The site on D-erythrulose-4-phosphate isomerase from Pectobacterium atrosepticum poses a problem of mixed chemistry. One part is a helix carrying charged and aromatic side chains, and the other is a cluster of loops where greasy groups lie beside exposed backbone. A helical minibinder of 92 residues has to suit both at once.

Target sequence: MLSIAIGADSAAIDLKNTITDYLQQKGLTVTDYSYDPTGENPIYPDVAYTLAHAIKDGKHQRGILLCGTGIGMCIVANKVNGIRAAQCHDTYSAQRARKSNNAQVIALGARVIGPELAKEIIGAWLDAEFEGGGSAPKVEKIGYYEHQEKHQ

Starting binder: QTRKERLEAEMASLEAQIRSLEKLQERLFARAEPASAEKIRLKKAGGGGEYAGEIRALERRIAVLEDRITALAKRISALRDQLYSVMRLYHQ

Folding the sequences together gives this model.
């Protein structure tokens, strides 16, 4: 398993630290995108944009975005071409986000779930792999619409 | 073959090529992770010098894998551009 990209805004720094420790205890390396070069924690659109581009550029296979609800992070990550982000607050959705939709990014809300459920959700997502088959052309159609909108 | 059938076959072929390259990229990420983890472990264990040669060898191995991963991302992007052009024709 590759270095996992992780990023949080101010609402989720404690959850981010807990998840980072959890991932490291599983033997995974983690790269934290929560801070800019000056060491400050920028607003969530900047965190999400930087992390999503690192994945797009091939630096990481998977990313985890954390804010108050996970909603804003998910919205911003999905604005980056080729990135599929899913907000997931249950293990079934987390599994299907990877297995069916080939999501590279999962988003969670620190105000929505506690750290133990967050670990369960992330574990389920990390254990899941894209299944391909009939889902593959549907996932490519997502990218087609994205490309079509950019070239309107 | 009809025009529609030819376009469908071309889309399926491009989709299969993309999936094949994505699987290769996944394997390269999986090969890089143990090397990255071992590098971090040796840096912590050695304190600054004891494992320097081993760390440099790991860094070279990781750099080769990262370059290949990045090159695959560019190839996949190019194939997707082709796929989207064919899909546009198909949906006319």
């Amino acid at each position: 398993m590759l270095s996992i990209a992780i990023g949080a805004d101010s609402a989720a720094i404690d959850l981010k630290n807990t998840i980072t420790d959890y991932l490291q205890q599983k033997g995974l390396t983690v790269t934290d995108y929560s801070y800019d070069p000056t060491g400050e924690n920028p607003i969530y659109p900047d965190v999400a944009y930087t992390l999503a581009h690192a994945i797009k550029d091939g630096k990481h296979q998977r990313g985890i975005l954390l804010c108050g609800t996970g909603i804003g992070m998910c919205i911003v990550a999905n604005k980056v071409n080729g990135i599929r982000a899913a907000q997931c607050h249950d293990t079934y959705s987390a599994q299907r986000a990877r297995k069916s939709n080939n999501a590279q990014v999962i988003a969670l809300g620190a105000r929505v779930i506690g750290p133990e459920l967050a670990k369960e959700i992330i574990g389920a997502w990390l254990d899941a792999e894209f299944e391909g088959g009939g889902s593959a052309p549907k996932v490519e159609k997502i990218g087609y619409y994205e490309h079509q909108e950019k070239h309107q | 073959q009809t025009r529609k059938e030819r376009l469908e076959a071309e889309m399926a072929s491009l989709e299969a090529q993309i999936r094949s390259l994505e699987k290769l990229q996944e394997r390269l990420f999986a090969r890089a992770e143990p090397a990255s983890a071992e590098k971090i472990r040796l840096k912590k264990a050695g304190g600054g010098g004891e494992y320097a040669g081993e760390i440099r060898a790991l860094e070279r191995r990781i750099a080769v894998l990262e370059d290949r991963i990045t090159a695959l991302a560019k190839r996949i992007s190019a194939l997707r551009d082709q796929l989207y052009s064919v899909m546009r024709l198909y949906h006319q």

Nothing here is measured at the bench; all structures and effects on binding are computed predictions. Each mutant is made from the template, the best design so far, and its mutations are carried forward only if it becomes the new template. Target residues are marked as such, and all others belong to the binder.

## Mutant 1

In helix 1, Glu15 rests on target Pro137 and Glu26 lies near target Glu129; in helix 2, Arg80 forms a salt bridge with target Glu140, close to target Arg84. Do E15R, E26D and R80F compromise recognition of the target?

Yes, predicted recognition suffers severely, and the binder cannot be placed reliably. Losing the Arg80 salt bridge may contribute, but the three effects cannot be separated.

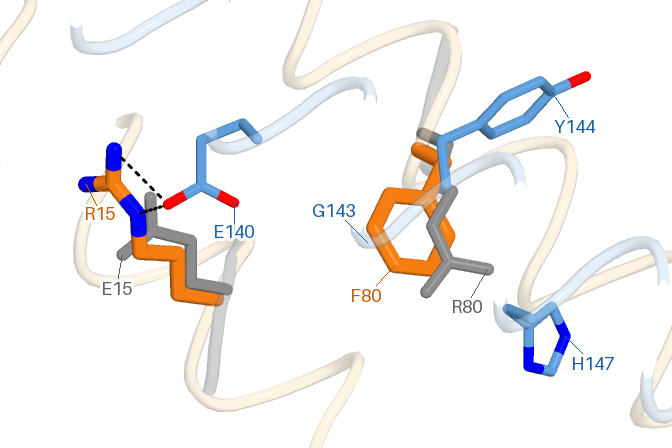
R80F and E15R, with the old binder laid onto the new pose, old side chains in gray, new ones in orange, and target Glu140, Gly143, Tyr144 and His147 in blue. Here and below, any dashes link polar atoms that lie close in one sampled model; only those that persist from model to model count as bonds in the text.

## Mutant 2

Ser36 in helix 1 grazes target Thr29; in helix 2, Met87 lies against target Lys141 and Tyr144, and Arg88 brushes target Tyr144 and His147. Are S36L, M87E and R88V a good idea for binding?

A bad idea: predicted binding drops steeply, leaving no dependable pose. A carboxylate may be a poor substitute for methionine against an aromatic ring.

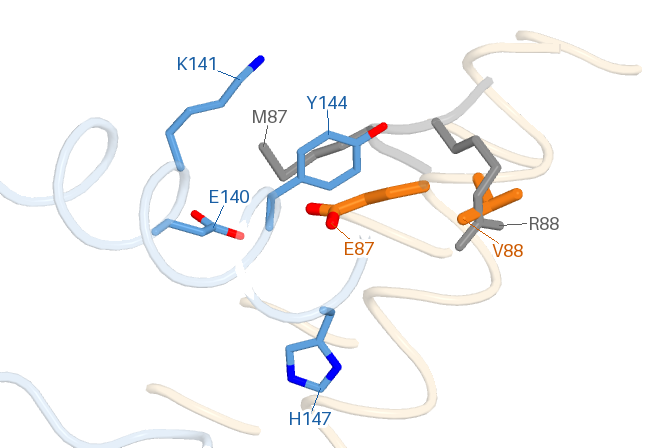
M87E and R88V with target Glu140, Lys141, Tyr144 and His147.

## Mutant 3

Phe29 in helix 1 nestles among target Leu2, Gly58, His60 and Gln61, while Arg75 in helix 2 has no lasting partner. Is it true that the F29Y, R75M mutant binds about as well as the template?

False; it is predicted to bind far worse. Its placement is uncertain, so contacts cannot show which mutation is responsible.

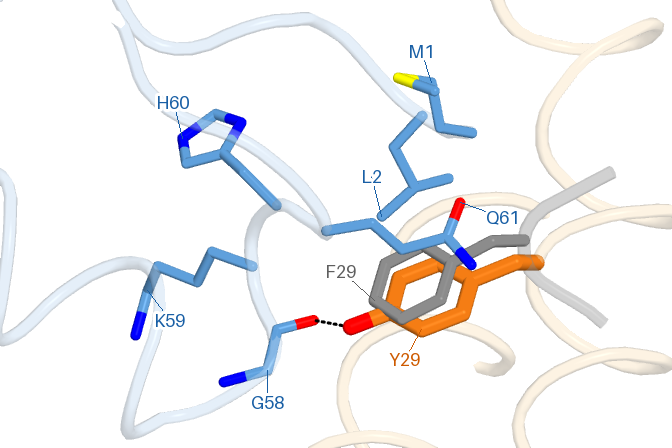
F29Y with target Met1, Leu2 and Gly58 through Gln61.

## Mutant 4

In helix 1, Ala30 makes no regular contact and Ala37 skims target Thr29, while Arg80 pairs with target Glu140. How would A30M, A37Q and R80N change the interaction?

They would weaken it greatly in the model, with no clear binding mode. Removing the Arg80 charge is again a suspect, as is the bulk added at the alanines.

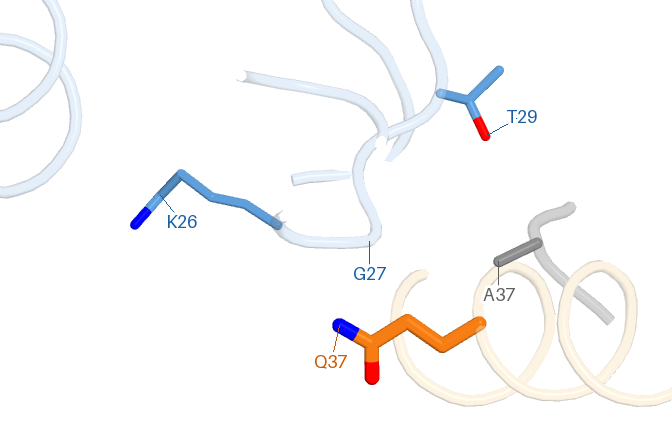
A37Q with target Lys26, Gly27 and Thr29.

## Mutant 5

Phe29 sits against the target loops and Arg80 against target Glu140. Put plainly, do F29W and R80H help or harm binding?

They harm predicted binding, and the pose is unresolved. Tryptophan may be too large for the loops, and a mostly neutral histidine is unlikely to preserve the salt bridge.

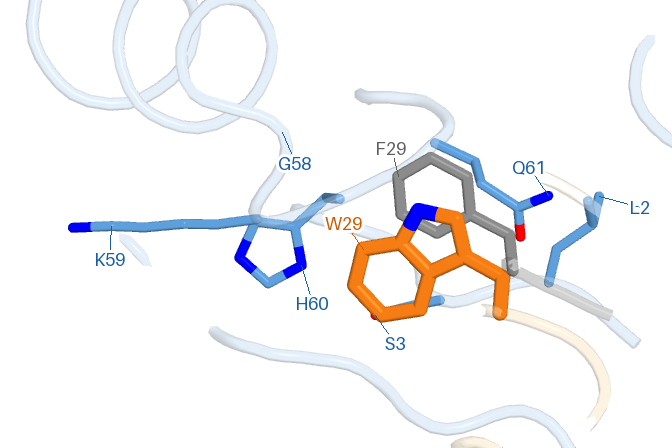
F29W with target Leu2, Ser3 and Gly58 through Gln61.

## Mutant 6

Glu15 leans on target Pro137, and Arg88 only just reaches target Tyr144 and His147. Is there any binding benefit from E15R and R88G?

Yes, a predicted benefit, and this becomes the template. Arg15 forms a salt bridge with target Glu140, while Gly88 grazes target Tyr144. Elsewhere, Thr70 gains a hydrogen bond to the backbone of target Asp57, Asp81 meets target His147, and Arg19 leaves target Phe130. Glu22 also no longer sits close to target Glu140, so better charge matching is a plausible reason, though R88G may contribute.

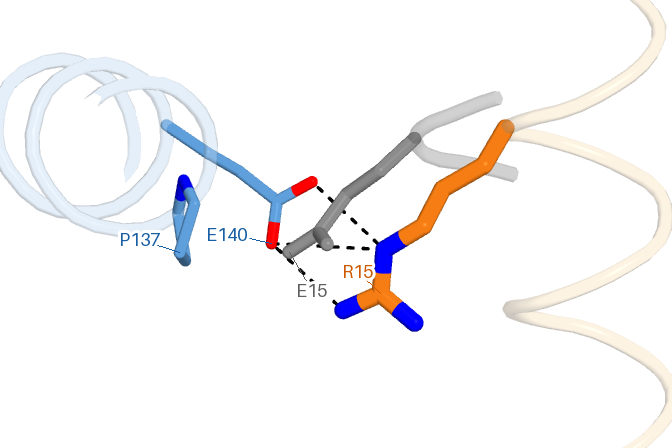
E15R with target Pro137 and Glu140.

## Mutant 7

Glu33 in helix 1 touches target Met1, Tyr84 in helix 2 covers target Gly143, Tyr144 and His147, and Gly88 skims target Tyr144. Do E33R, Y84R and G88R compromise recognition?

Yes, modelled recognition is badly compromised, and no trustworthy pose emerges. Glycine leaves a shallow space on the target helix, which a flat ring probably fills better than arginine.

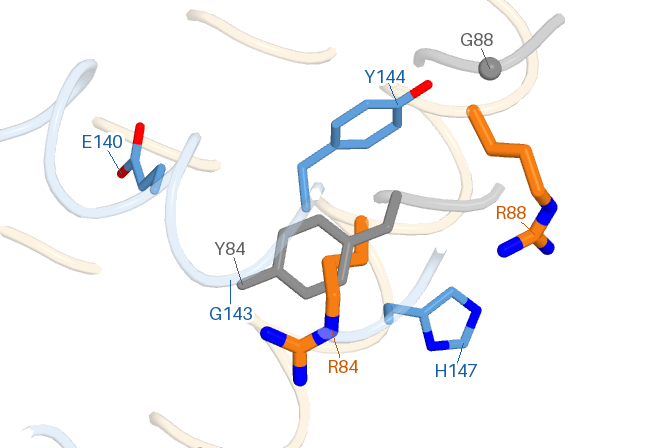
Y84R and G88R with target Glu140, Gly143, Tyr144 and His147.

## Mutant 8

Glu33 contacts target Met1, Tyr84 lies along the target helix, and Met87 rests on target Glu140 and Tyr144. Is combining E33D, Y84L and M87H a good or bad idea?

Bad; predicted affinity falls sharply, and the binder has no settled position. Leucine is greasy too, so shape may matter at 84, although the other mutations could also explain the loss.

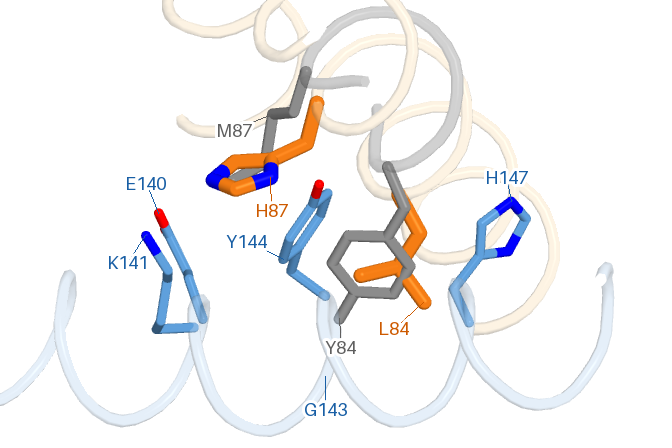
Y84L and M87H with target Glu140, Lys141, Gly143, Tyr144 and His147.

## Mutant 9

Glu33 lies against target Met1, and Asp81 in helix 2 against target His147. True or false: E33Y with D81T leaves binding about equal to the template's?

False, narrowly; predicted binding is slightly worse. Tyr33 contacts target Leu2 and hydrogen-bonds to target Gln61, but Thr81 hardly reaches target His147. Ile69 and Thr70 lose hold of target Gly58 and Asp57, respectively, which may outweigh the gains.

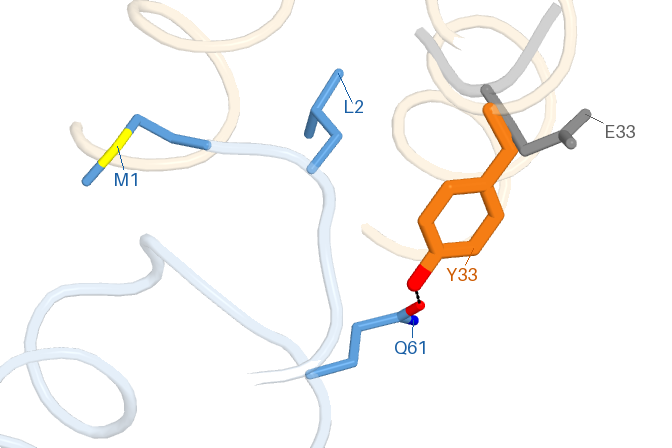
E33Y with target Met1, Leu2 and Gln61.

## Mutant 10

Phe29 touches target Leu2 and Gln61, Ala37 has no consistent partner, and Ser85 in helix 2 brushes target His147. How would F29Y, A37E and S85E change the interaction?

They likely would not change its predicted strength. Tyr29 keeps the ring contacts and hydrogen-bonds to the backbone of target Gly58, Glu85 bonds to target His147, and Glu37 stays free. Such bonds may only repay the cost of displacing water. Tyrosine is tolerated here, so the loss in mutant 3 may reflect R75M or the earlier template.

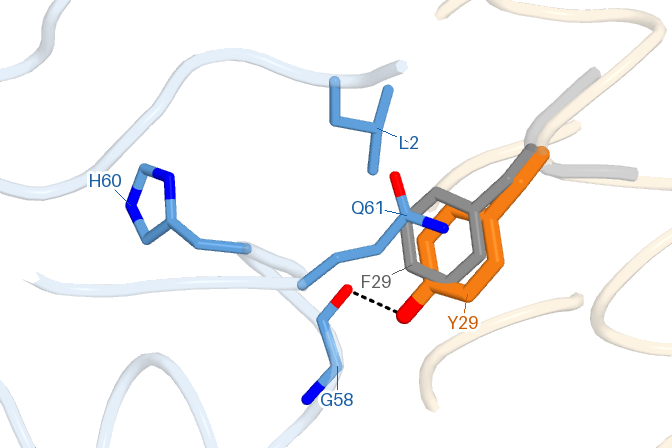
F29Y with target Leu2, Gly58, His60 and Gln61.

## Mutant 11

Glu26 now lacks a stable contact; in helix 2, Thr70 bonds to the backbone of target Asp57 and His91 grazes target Tyr144. Do E26N, T70A and H91E help or harm?

They help predicted binding, and this mutant becomes the template. Asn26 hydrogen-bonds to target Gln61, Ala70 gives up the backbone bond, and Glu91 stays marginal. The new amide contact may contribute, and the Thr70 bond appears dispensable.

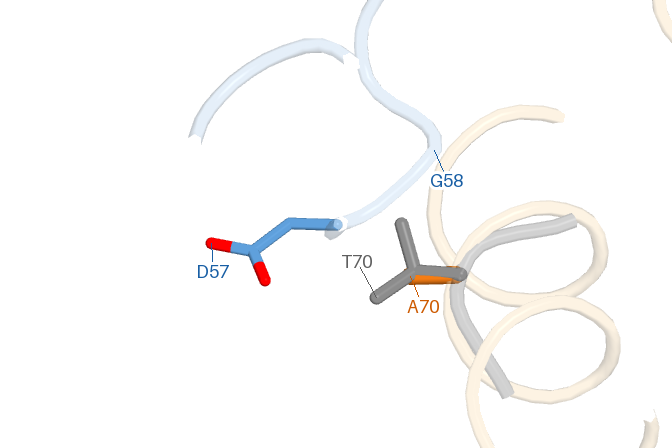
T70A with target Asp57 and Gly58.

## Mutant 12

Phe29 fits against target Met1, Gly58, His60 and Gln61, Ile62 in helix 2 has no regular partner, and Glu91 skims target Tyr144. Does binding gain anything from F29S, I62A and E91Q?

Nothing; the set is a predicted liability. Ser29 makes only a backbone hydrogen bond with target Met1, Ala62 and Gln91 add little, and Asn26 loses target Gln61. Serine is probably too small to cover the surface the ring occupied.

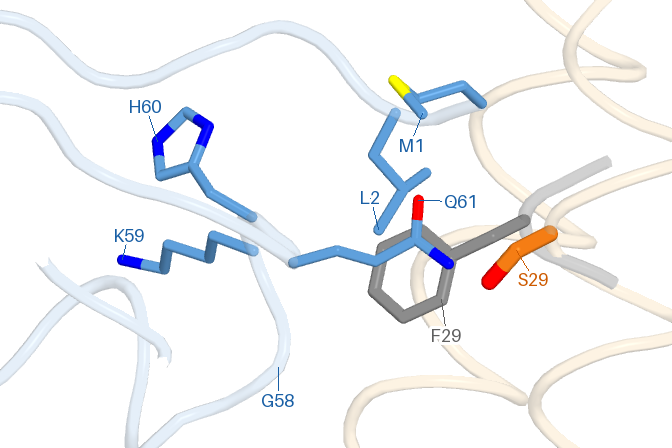
F29S with target Met1, Leu2 and Gly58 through Gln61.

## Mutant 13

Phe29 occupies the target loops, Glu66 in helix 2 hydrogen-bonds to the backbone of target Met1, and Glu91 brushes target Tyr144. Do F29Y, E66K and E91D compromise recognition?

No, predicted recognition is essentially unaffected. Tyr29 again bonds to the backbone of target Gly58, Lys66 rests on target Leu2, and Asp91 bonds to target Tyr144, while the Asn26 bond disappears. With the ring retained, these exchanges seem to balance.

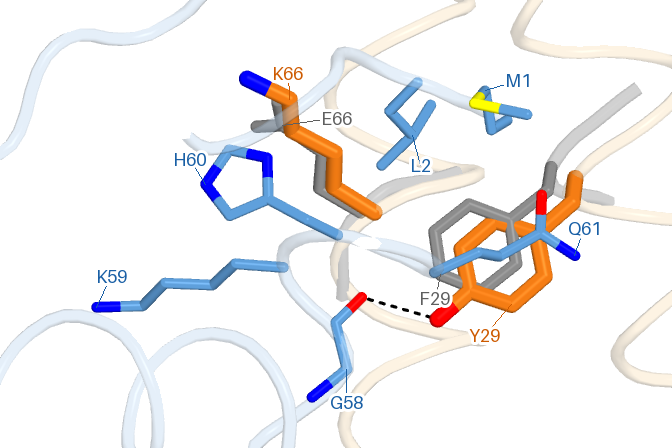
F29Y and E66K with target Met1, Leu2 and Gly58 through Gln61.

## Mutant 14

Phe29 spans the target loops, Ser36 lightly touches target Met1, Leu2 and Thr29, and Glu66 holds target Met1. Are F29L, S36K and E66M a good idea?

A bad idea; computed binding drops. Leu29 reaches only target Gln61, Lys36 grazes target Ser3, Thr29 and Lys59, and Met66 lies along target Lys59. As with serine, losing the broad ring is a likely cause.

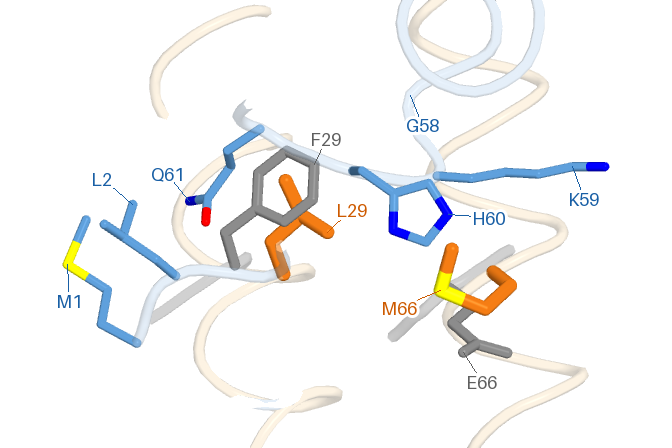
F29L and E66M with target Met1, Leu2 and Gly58 through Gln61.

## Mutant 15

Ala70 skims target Asp57, Tyr84 covers target Gly143, Tyr144 and His147, and Ser85 brushes that histidine. Is it true that A70N, Y84N and S85T leave binding about the same?

False; predicted binding is far worse, and the binder shifts. Asn84 retains only target His147, while Asn70 and Thr85 make glancing contacts. A small amide probably cannot replace the tyrosine's packing surface.

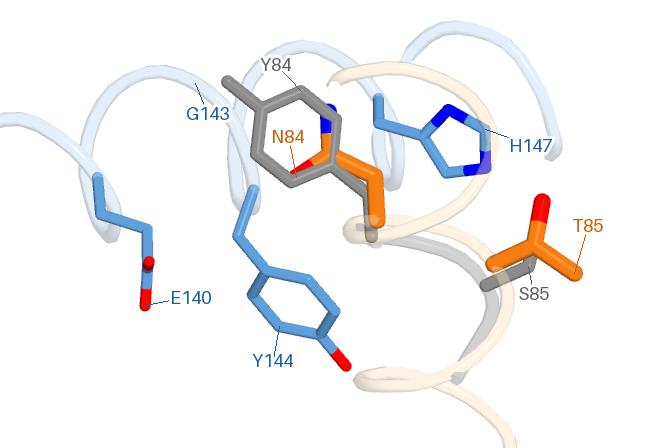
Y84N and S85T with target Glu140, Gly143, Tyr144 and His147.

## Mutant 16

Glu66 bonds to target Met1, and Asp81 leans on target His147. How would the charge reversals E66K and D81K alter the interaction?

They are expected to leave its strength about unchanged. Lys66 moves to target Leu2, and Lys81 approaches the like charge of target Lys150. New contacts from Phe29 and Ala32 to target Leu2 may offset any repulsion.

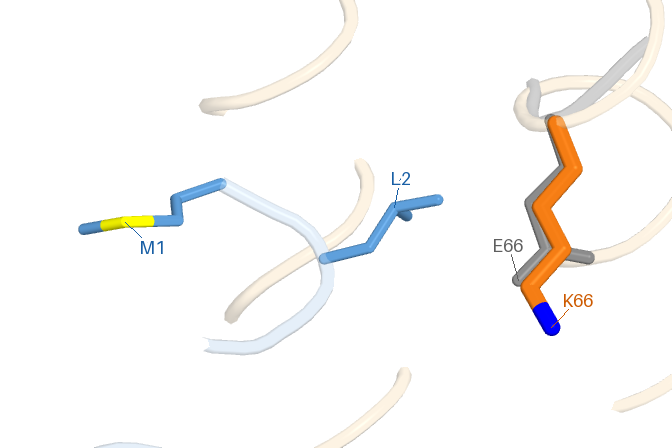
E66K with target Met1 and Leu2.

## Mutant 17

Ser36 grazes target Met1, Leu2 and Thr29, Arg61 in helix 2 has no lasting contact, and Glu66 bonds to target Met1. In plain terms, do S36K, R61E and E66M help or harm?

They help predicted binding, giving a new template. Met66 lies against target Lys59, Lys36 makes light contacts, and Glu61 remains free, while Phe29 gains target Ser3 and Lys59. Methionine may suit the hydrocarbon stem of that lysine. Mutant 14 shares S36K and E66M, which points to F29L as its weakness, though R61E also differs.

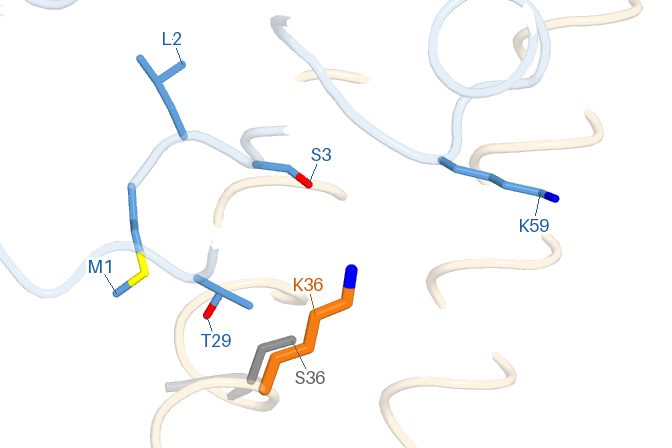
S36K with target Met1, Leu2, Ser3, Thr29 and Lys59.

## Mutant 18

Leu83 in helix 2 rests on target Glu140, and Glu91 scarcely reaches target Tyr144. Is there any benefit from L83K and E91I?

Neither benefit nor harm is predicted. Lys83 keeps the contact with target Glu140 and adds a salt bridge, and Ile91 settles against target Tyr144. Another positive charge may add little where Arg15 already supplies one.

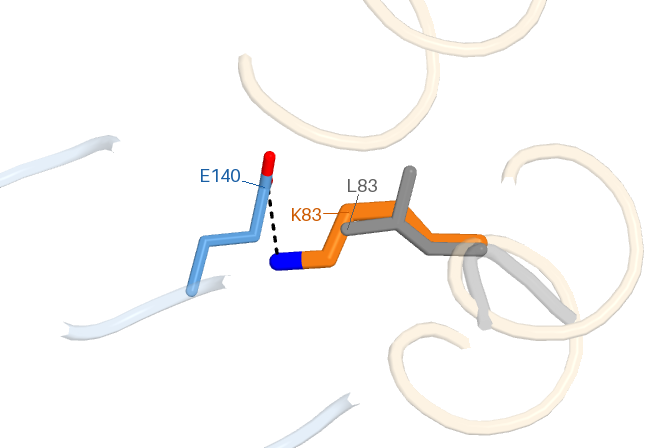
L83K with target Glu140.

## Mutant 19

Ser85 and Glu91 lie at the fringe, brushing target His147 and Tyr144, respectively. Do S85Y and E91W compromise recognition?

No, modelled recognition holds about steady. Tyr85 still only skims target His147, and Trp91 finds no stable partner. Large rings seem to offer little unless they meet a surface.

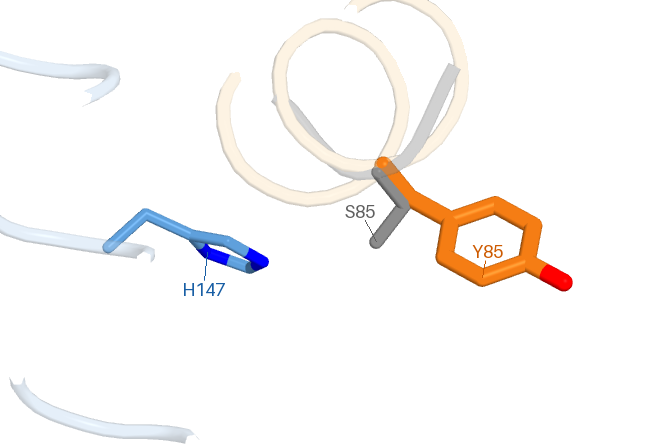
S85Y with target His147.

## The best design

Mutant 17 is the best overall, with a confidently modelled interface and far better predicted binding than the start. It carries E15R, E26N, S36K, R61E, E66M, T70A, R88G and H91E.

Final binder: QTRKERLEAEMASLRAQIRSLEKLQNRLFARAEPAKAEKIRLKKAGGGGEYAGEIRALEREIAVLMDRIAALAKRISALRDQLYSVMGLYEQ

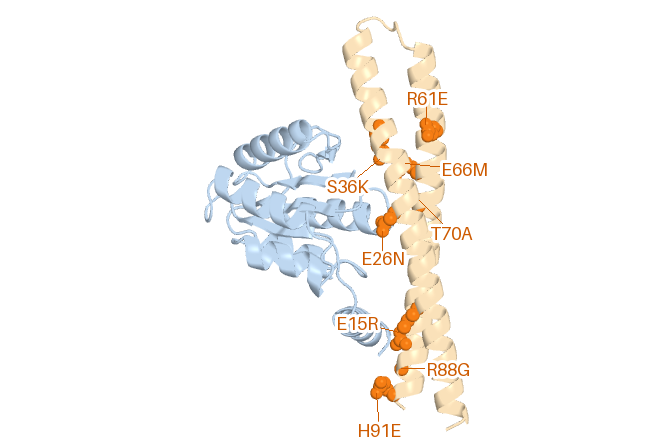
The whole final complex, with the target in pale blue, the binder in pale orange and side chains that differ from the start as orange spheres.

## What this target wants

The predictions favor an aromatic anchor on each part of the site, although every mutant combines mutations, so individual roles remain inferences. Phe29 covers target Ser3, Lys59, His60 and Gln61, and tyrosine is tolerated there in the later templates. Tyr84 lies over target Gly143, Tyr144 and His147, supported by the flexible, nonpolar Met87.

Around these anchors, the favored design pairs a positive Arg15 with target Glu140, which also meets the hydrocarbon of Leu83. Nonpolar Met66 and Ile69 rest on target Lys59 and Gly58, while Glu33, Pro34 and Ala37 gather around target Met1. Positions 81, 85 and 91 accept varied side chains, and extra hydrogen bonds there bring no clear predicted gain.

The predictions argue against serine, leucine or tryptophan at 29, nonaromatic residues at 84, and polar replacements at 87. Arg80 is also safer kept, since every mutant lacking it fares worse, although it is not among the final design's main contacts.